Edits to a minibinder against a Lysobacter recombinase domain

The target is a Lysobacter protein containing a resolvase/invertase-type recombinase catalytic domain. The binder is a helical miniprotein of 91 residues. All structures and binding outcomes here are computed rather than measured.

Target sequence: MSAIREPLRVAVYCHTFSEDRDEVGFQRKVIMRTLERCTDPFPIITLYTDDGFCPDTQVRPDFQRMLLDAANGYLDCIAFCGWDHLSGVEKSRQMLSRFLKKHEVLPLECRVLEAVLVRLAA

Starting binder: MSREELEELFEEAKRRLEELEESREGRDPEELETALEILFIRYVAAIEALMRDPELYEEVDRALDRIMELEDEVEEEIEERERRRRRRRRR

The predicted pose of the binder on its target:
Amino acid sequence: MSAIREPLRVAVYCHTFSEDRDEVGFQRKVIMRTLERCTDPFPIITLYTDDGFCPDTQVRPDFQRMLLDAANGYLDCIAFCGWDHLSGVEKSRQMLSRFLKKHEVLPLECRVLEAVLVRLAA
Amino acid sequence: MSREELEELFEEAKRRLEELEESREGRDPEELETALEILFIRYVAAIEALMRDPELYEEVDRALDRIMELEDEVEEEIEERERRRRRRRRR
């Protein structure tokens, strides 16, 4: 008899280098579609978006807020379309991976997962 | 996103890193680990943007190396202290 599983707590991170509402919407759709296929029960979602507009001197303020939530133990996973939007520089990606592993947060690269799911369905 | 604003954030990050290193002996290693995490969280996006600039890449890369080195040293200190506490040193 299977136990009832608690839903995962998933950050959905969308990022554009310049203001682009269509691209944010596309990224969110890809991520949500992937989560629907890969999780059961459906996760608890918190949305984080850095759309290239920043009215103050902060750089990617939702990225910073998301990492703080991860450090505080509020997240199980961070879902994003591709590593270029999460952390595009090799060394900082290494540091971010160490940080996420330390806090037991799984990075979910949804572009890759979608490609795998398409291959399995073929 | 102005280059000047990114450089100010990087100079701020460097200053805070220096302060953490200068105060290292007087700090609880777990407190230092938390301070390094906050520094990483606050500045990583600005540092990443600056690493794409070929004029600043080497300086920014060295700062990241130093942060990683300090994180490793602090984690080792924490692990050592935990081992001593669990096993309790004998007289």

The site comprises two helical stretches of the target, Phe63 to Ala71 and Lys91 to His103, and the loops at Thr57 to Arg60 and Ser87 to Val89. The binder meets it mainly through its second and third helices. Edits always refer to the binder, and each mutant is made from and compared with the current lead, initially the starting design.

Ile41Leu is evaluated first, and the resulting binder is predicted to be far looser than the current lead. Ile41, in the second helix, rests against target Gln64, Leu67, Leu68 and Phe99, whereas the mutant cannot be placed reliably on the target. Leucine is similarly hydrophobic but branches farther from the backbone, so shape probably matters here.

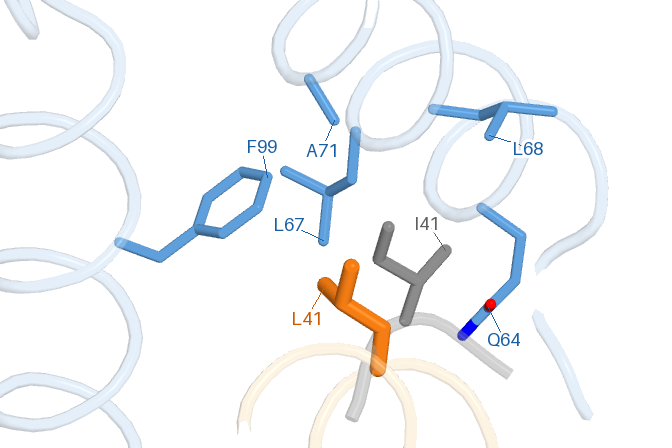
Ile41Leu beside target Gln64, Leu67, Leu68 and Phe99, with the old side chain gray, the new one orange and target residues blue. Throughout, dashed lines are the polar contacts of just the one model drawn; the text counts only contacts that most of the models share.

The Ala46Phe variant, set against the current lead, is a weaker binder in the prediction. Ala46 only grazes target Val59, and the phenylalanine finds no lasting partner, while binder Glu48 loses its hold on target Ser92. The added bulk may disturb the neighboring fit.

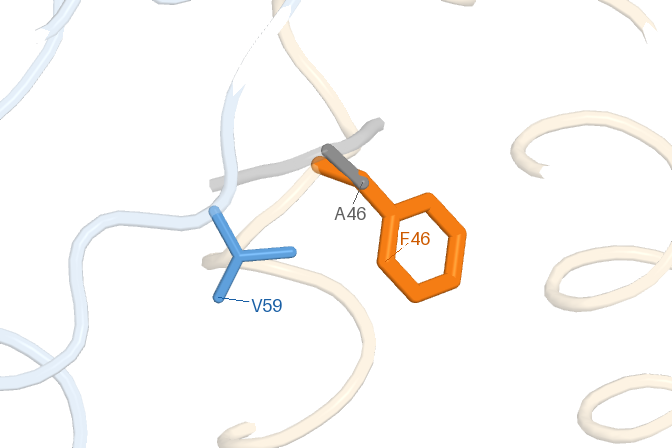
Ala46Phe near target Val59.

If Ile41His/Asp61Tyr were made, binding would probably be severely compromised. No dependable complex emerges. The edits put a polar ring at the hydrophobic Ile41 contact and remove the third-helix charge that pairs with target Lys91, so either could be responsible.

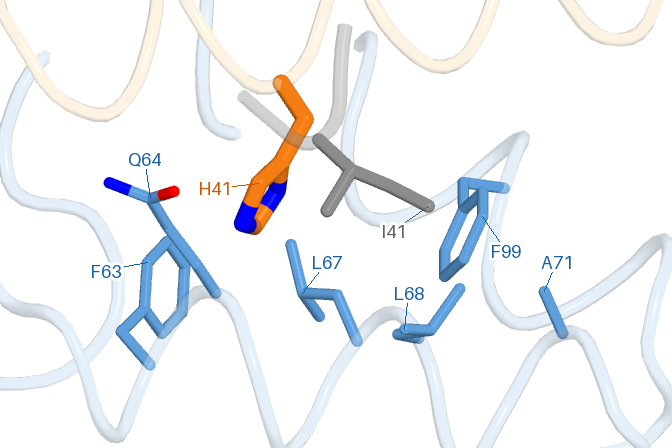
Ile41His, overlaid on the earlier design's pose, with target Gln64, Leu67, Leu68 and Phe99.

Phe40Ile is expected to lower affinity sharply. The second-helix phenylalanine lies against target Met95, Leu96 and Phe99, but isoleucine reaches only Met95, and binder Glu48 loses its hydrogen bond to target Ser92. The smaller side chain apparently leaves this hydrophobic patch underfilled.

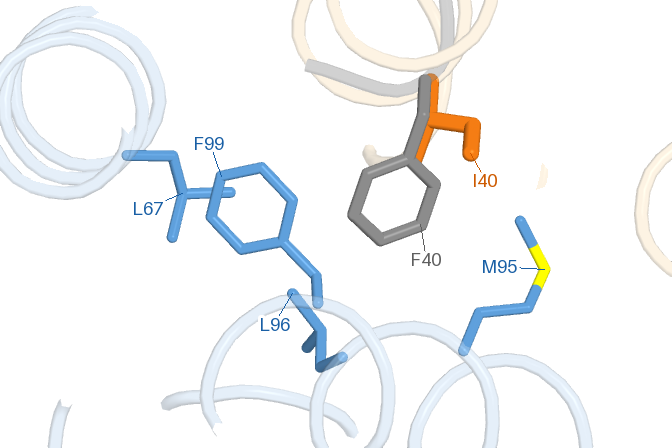
Phe40Ile with target Leu67, Met95, Leu96 and Phe99.

With Glu37Asp in place, the binder is predicted to hold the target more tightly. Aspartate keeps the salt bridge to target Lys102 and the hydrogen bond to His103, and now packs against Phe99 instead of His103. The shorter acid seems to fit this part of the second helix better, although binder Glu33 loses its own bridge to Lys102. This mutant becomes the current lead.

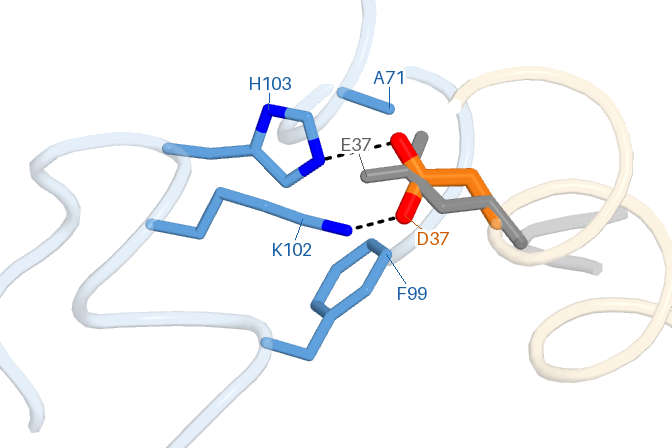
Glu37Asp with target Phe99, Lys102 and His103.

Leu6Pro/Glu33His/Glu48Gln leaves a much weaker binder in the model. Glu48 forms a salt bridge with target Arg60 and hydrogen bonds to Ser92 and the backbone of Gly88 and Val89. Glutamine hydrogen-bonds instead to Arg60 and the Leu86 backbone. The binder shifts, and its Met1 leaves the target loop. Positions 6 and 33 make only slight contact before or after. The lost charge is a plausible cause, but so is proline distorting the first helix.

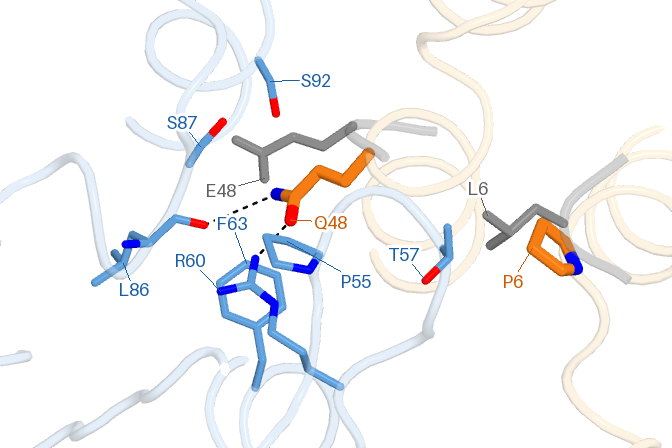
Glu48Gln and Leu6Pro with target Thr57, Arg60, Leu86, Ser87 and Ser92.

For Met1Pro/Glu33Ser, the resulting binder is predicted to be tighter than the current lead. Serine, in the second helix, hydrogen-bonds to target Lys102 through both side chain and backbone, where glutamate had only marginal contact. At the N-terminus, proline keeps target Val59 but gives up methionine's contacts with Thr57 and Gln58. The new hydrogen bonds may explain the gain, though neither edit is isolated. Both are carried forward.

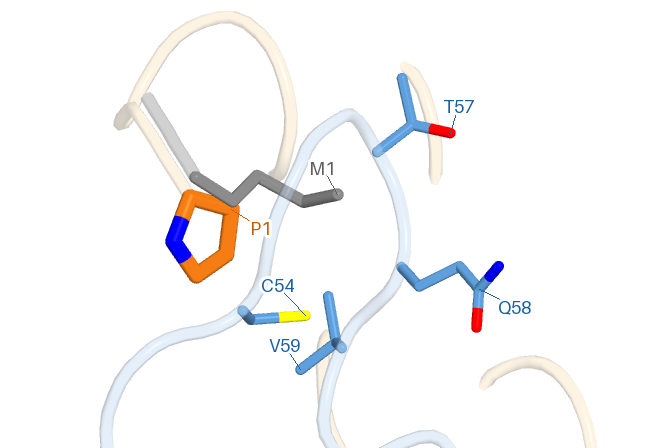
Met1Pro with target Thr57, Gln58 and Val59.

The Ser33Leu/Phe40Tyr variant is computed to be a far weaker binder than the current lead. Leucine forfeits the hydrogen bonds to target Lys102. Tyrosine bonds to the target's Met95 backbone but loses Leu96, and binder Ala45 moves from target Val59 and Arg60 to Phe63 and Gln64. The hydroxyl may displace the helix, but the two edits cannot be separated.

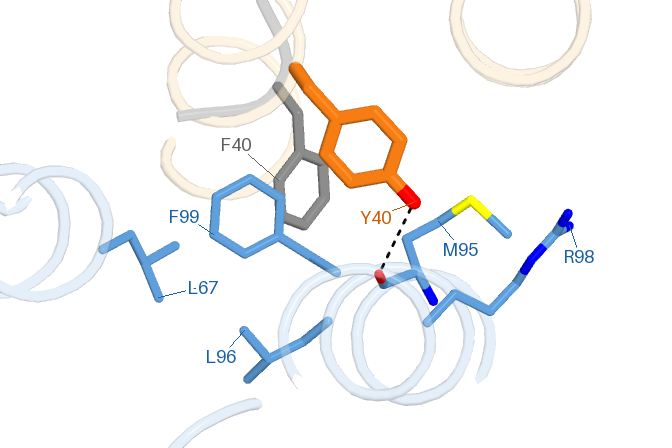
Phe40Tyr with target Met95, Leu96 and Phe99.

If Leu64Met were made, binding would probably be little changed. This third-helix position keeps its packing against target Lys91 and Met95 and adds Ser92, while binder Met51 loses contact with Lys91. Either hydrophobic side chain appears adequate, and the current lead stands.

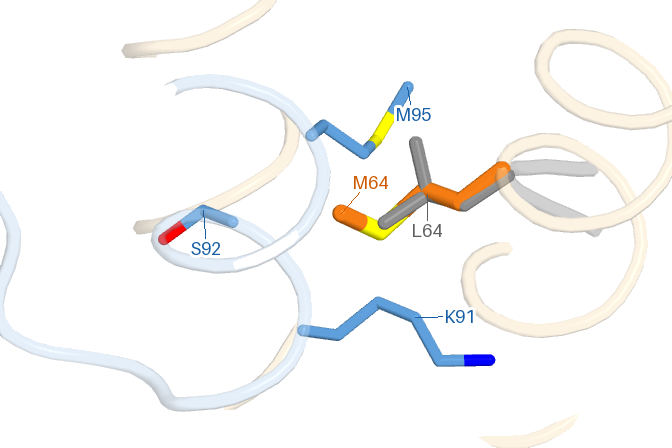
Leu64Met with target Lys91, Ser92 and Met95.

Arg52Glu/Ile67Val/Met68Leu is expected to lower affinity. Position 52 lets go of target Val89, and position 67 of Met95. Met68 spans target Lys91, Gln94, Met95 and Arg98, whereas leucine retains only Met95. Binder Ser33 also loses its bonds to target Lys102. Thinner packing along the third helix may contribute, but no single edit can be blamed.

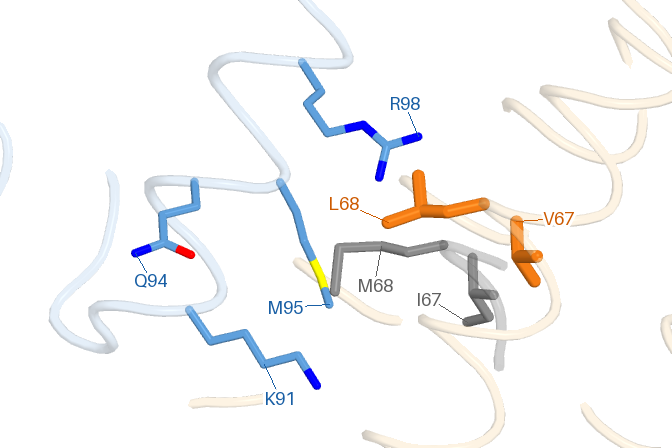
Met68Leu and Ile67Val with target Lys91, Gln94, Met95 and Arg98.

With Ala45Ser in place, the binder is predicted to bind as before. Serine sits against target Val59 and Arg60 just as alanine does, though binder Glu48 loses a hydrogen bond to target Ser87. A small polar group seems acceptable here, and the current lead is kept.

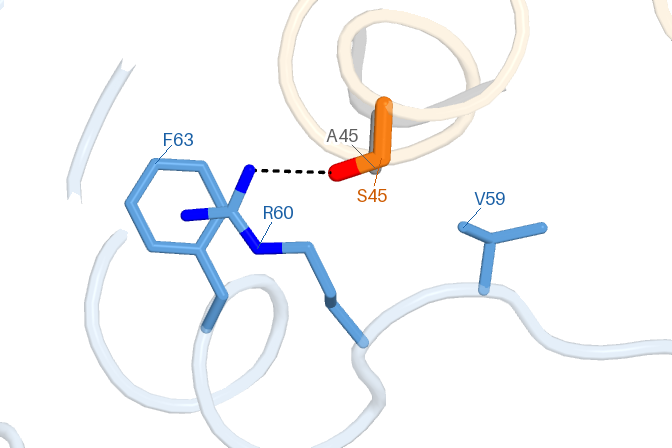
Ala45Ser with target Val59, Arg60 and Phe63.

Met68Gln leaves an about equally good binder in the model and is not retained. Glutamine keeps only the contact with target Met95, suggesting that methionine's wider reach is dispensable. Lost contacts at position 68 are therefore an unlikely sole explanation for the Arg52Glu/Ile67Val/Met68Leu result.

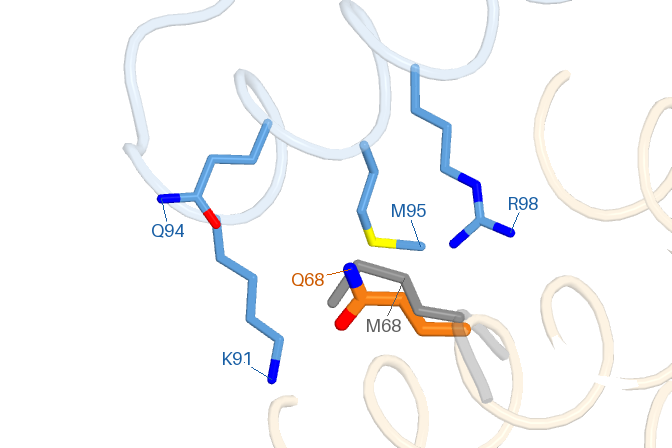
Met68Gln with target Lys91, Gln94, Met95 and Arg98.

For Glu5Tyr/Ile41Leu/Ala45Tyr, the resulting binder is predicted to be far looser than the current lead. No reliable binding arrangement is found. Ile41Leu alone had the same effect, so little can be learned about tyrosine at position 5, near target Thr57, or at position 45, against Val59 and Arg60.

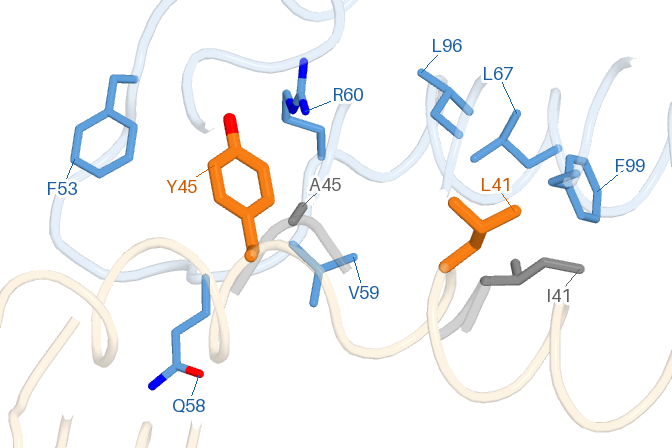
Ile41Leu and Ala45Tyr with target Val59, Arg60, Leu67 and Phe99.

The Arg42Lys variant is computed to be equivalent to the current lead, which stays. Both basic side chains merely brush target Gln64 from the second helix, consistent with a peripheral position.

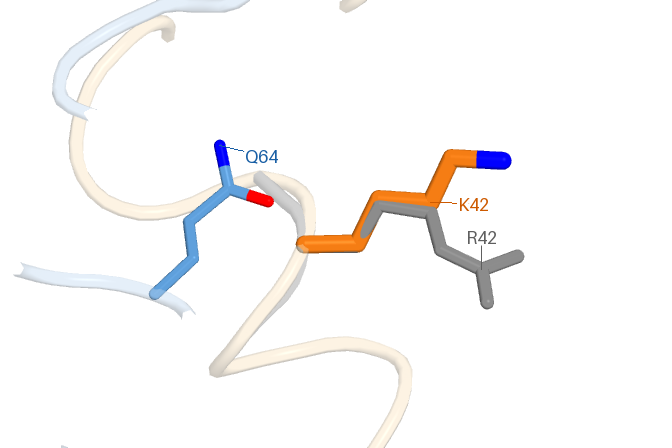
Arg42Lys near target Gln64.

If Ala45Ser/Ala49Leu were made, binding would probably be essentially unaffected. Serine again preserves the contacts with target Val59 and Arg60. Leucine just reaches Val59, where alanine had no stable partner, apparently too lightly to matter. Neither edit is kept.

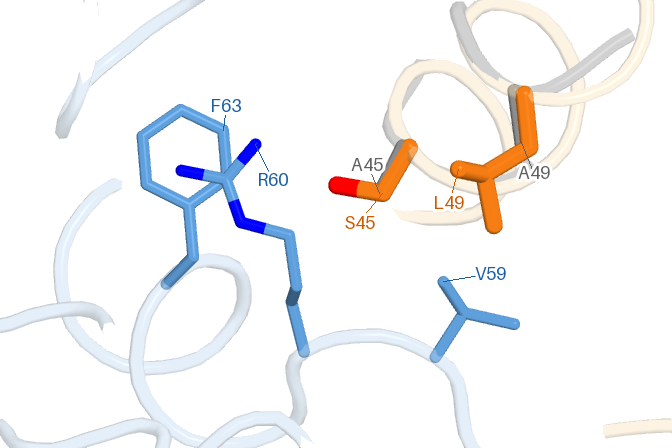
Ala45Ser and Ala49Leu with target Val59, Arg60 and Phe63.

Pro1Ala/Arg42Lys is expected to leave affinity intact and does not replace the current lead. Alanine trades proline's packing against target Val59 for faint contacts along Asp56 to Val59, and Lys42 again skims target Gln64. Proline thus seems inessential, which points tentatively to Ser33 in the earlier Met1Pro/Glu33Ser gain.

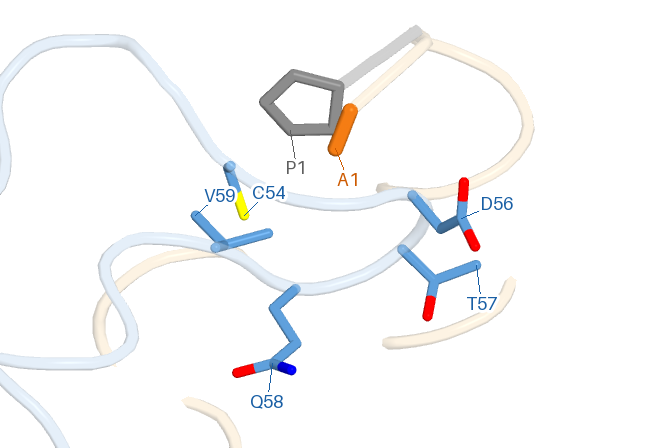
Pro1Ala with target Asp56, Thr57, Gln58 and Val59.

With Ser33Val/Ala46Gly in place, the binder is predicted to bind much more loosely. Valine loses the hydrogen bonds to target Lys102, and binder Asp37 loses its salt bridge to the same lysine. Binder Ile41 and Val44 also slip from target Gln64 and Phe63, respectively. Glycine still grazes target Val59 but may destabilize the second helix, so both edits are suspect.

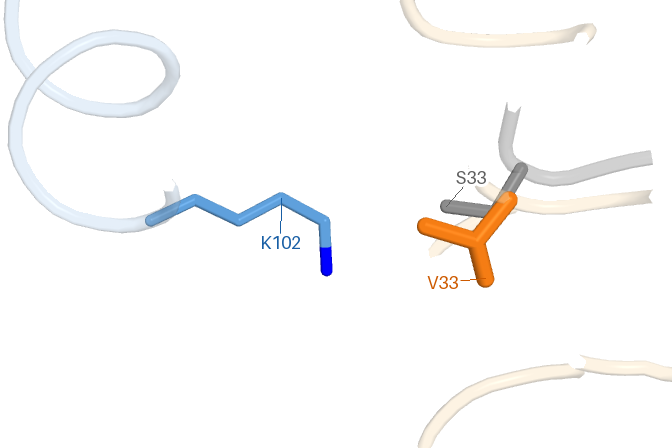
Ser33Val near target Lys102.

Glu5Asp/Val44Ile/Leu64Met leaves a stronger binder in the model, and all three edits are carried forward. Aspartate, in the first helix, settles against target Thr57, which glutamate only brushed. Isoleucine replaces valine's packing on target Phe63 with light contacts to Phe63, Leu67, Ser92 and Met95, and methionine again adds Ser92. Binder Phe40 gains target Leu67, and binder Asp61 packs against target Lys91. Since Leu64Met alone was neutral, the gain probably involves the other edits or the combination.

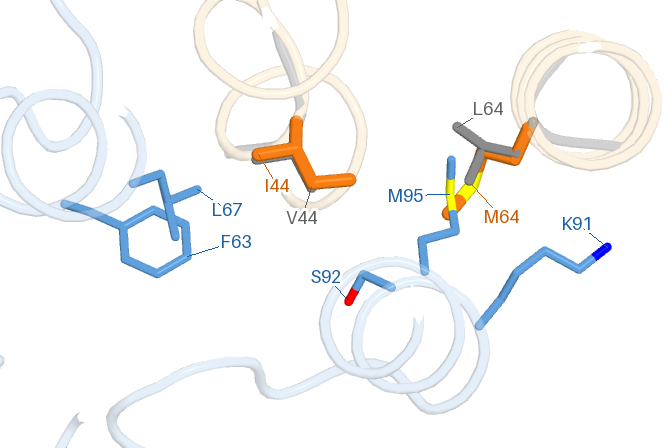
Leu64Met and Val44Ile with target Phe63, Leu67, Lys91, Ser92 and Met95.

For Arg16Tyr/Arg52Glu/Asp72Ala, the resulting binder is predicted to be about as tight as the current lead, which is kept. Position 16 has no persistent target contact with either residue, and position 52 loses only faint ones with target Gly88 and Val89. Alanine removes Asp72's salt bridge to target Arg98. That bridge may be redundant with the one from binder Glu71, or offset by Ile44 now packing against target Ser92 and Met95.

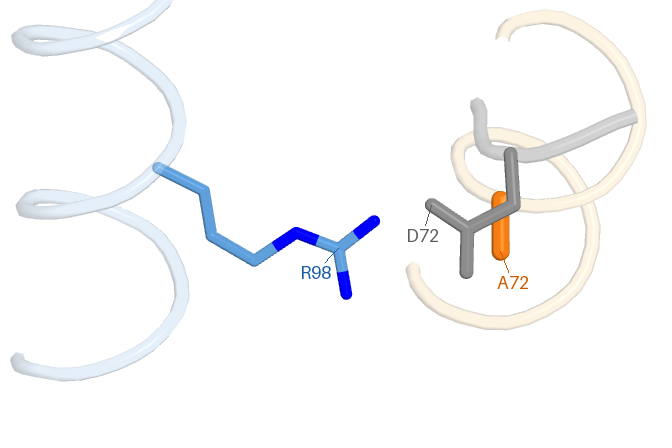
Asp72Ala near target Arg98.

The best design overall carries Met1Pro/Glu5Asp/Glu33Ser/Glu37Asp/Val44Ile/Leu64Met. It is predicted to bind far better than the starting design, with a confidently modelled interface.

Final binder: PSREDLEELFEEAKRRLEELEESREGRDPEELSTALDILFIRYIAAIEALMRDPELYEEVDRAMDRIMELEDEVEEEIEERERRRRRRRRR

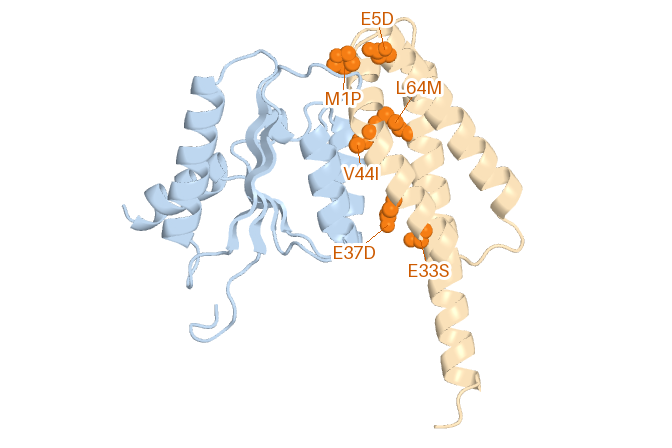
The whole final complex, with the target pale blue, the binder pale orange and side chains that differ from the start as orange spheres.

The predictions favor a closely fitted hydrophobic center on the binder's second helix: phenylalanine at 40 against target Leu67, Met95, Leu96 and Phe99, and isoleucine at 41 against Gln64, Leu67, Leu68 and Phe99. On one side, they favor short polar residues, with Asp37 engaging target Lys102 and His103 and, less certainly, Ser33 bonding to Lys102. On the other, they support keeping Glu48 for target Arg60 and the Ser87 to Ser92 stretch, although its replacement was never tested alone. Alanine or serine serves at 45. The third helix covers target Met95 with leucine or methionine at 64 and with Ile67, and offers acids to target Lys91 and Arg98.

Binder positions 1, 42, 49 and 72 appear tolerant, and 68 accepts glutamine. The predictions argue against leucine at 41, isoleucine at 40 and phenylalanine at 46. On evidence from combined edits only, they also discourage histidine at 41, tyrosine at 40, hydrophobic residues at 33, and proline or glycine within the helices.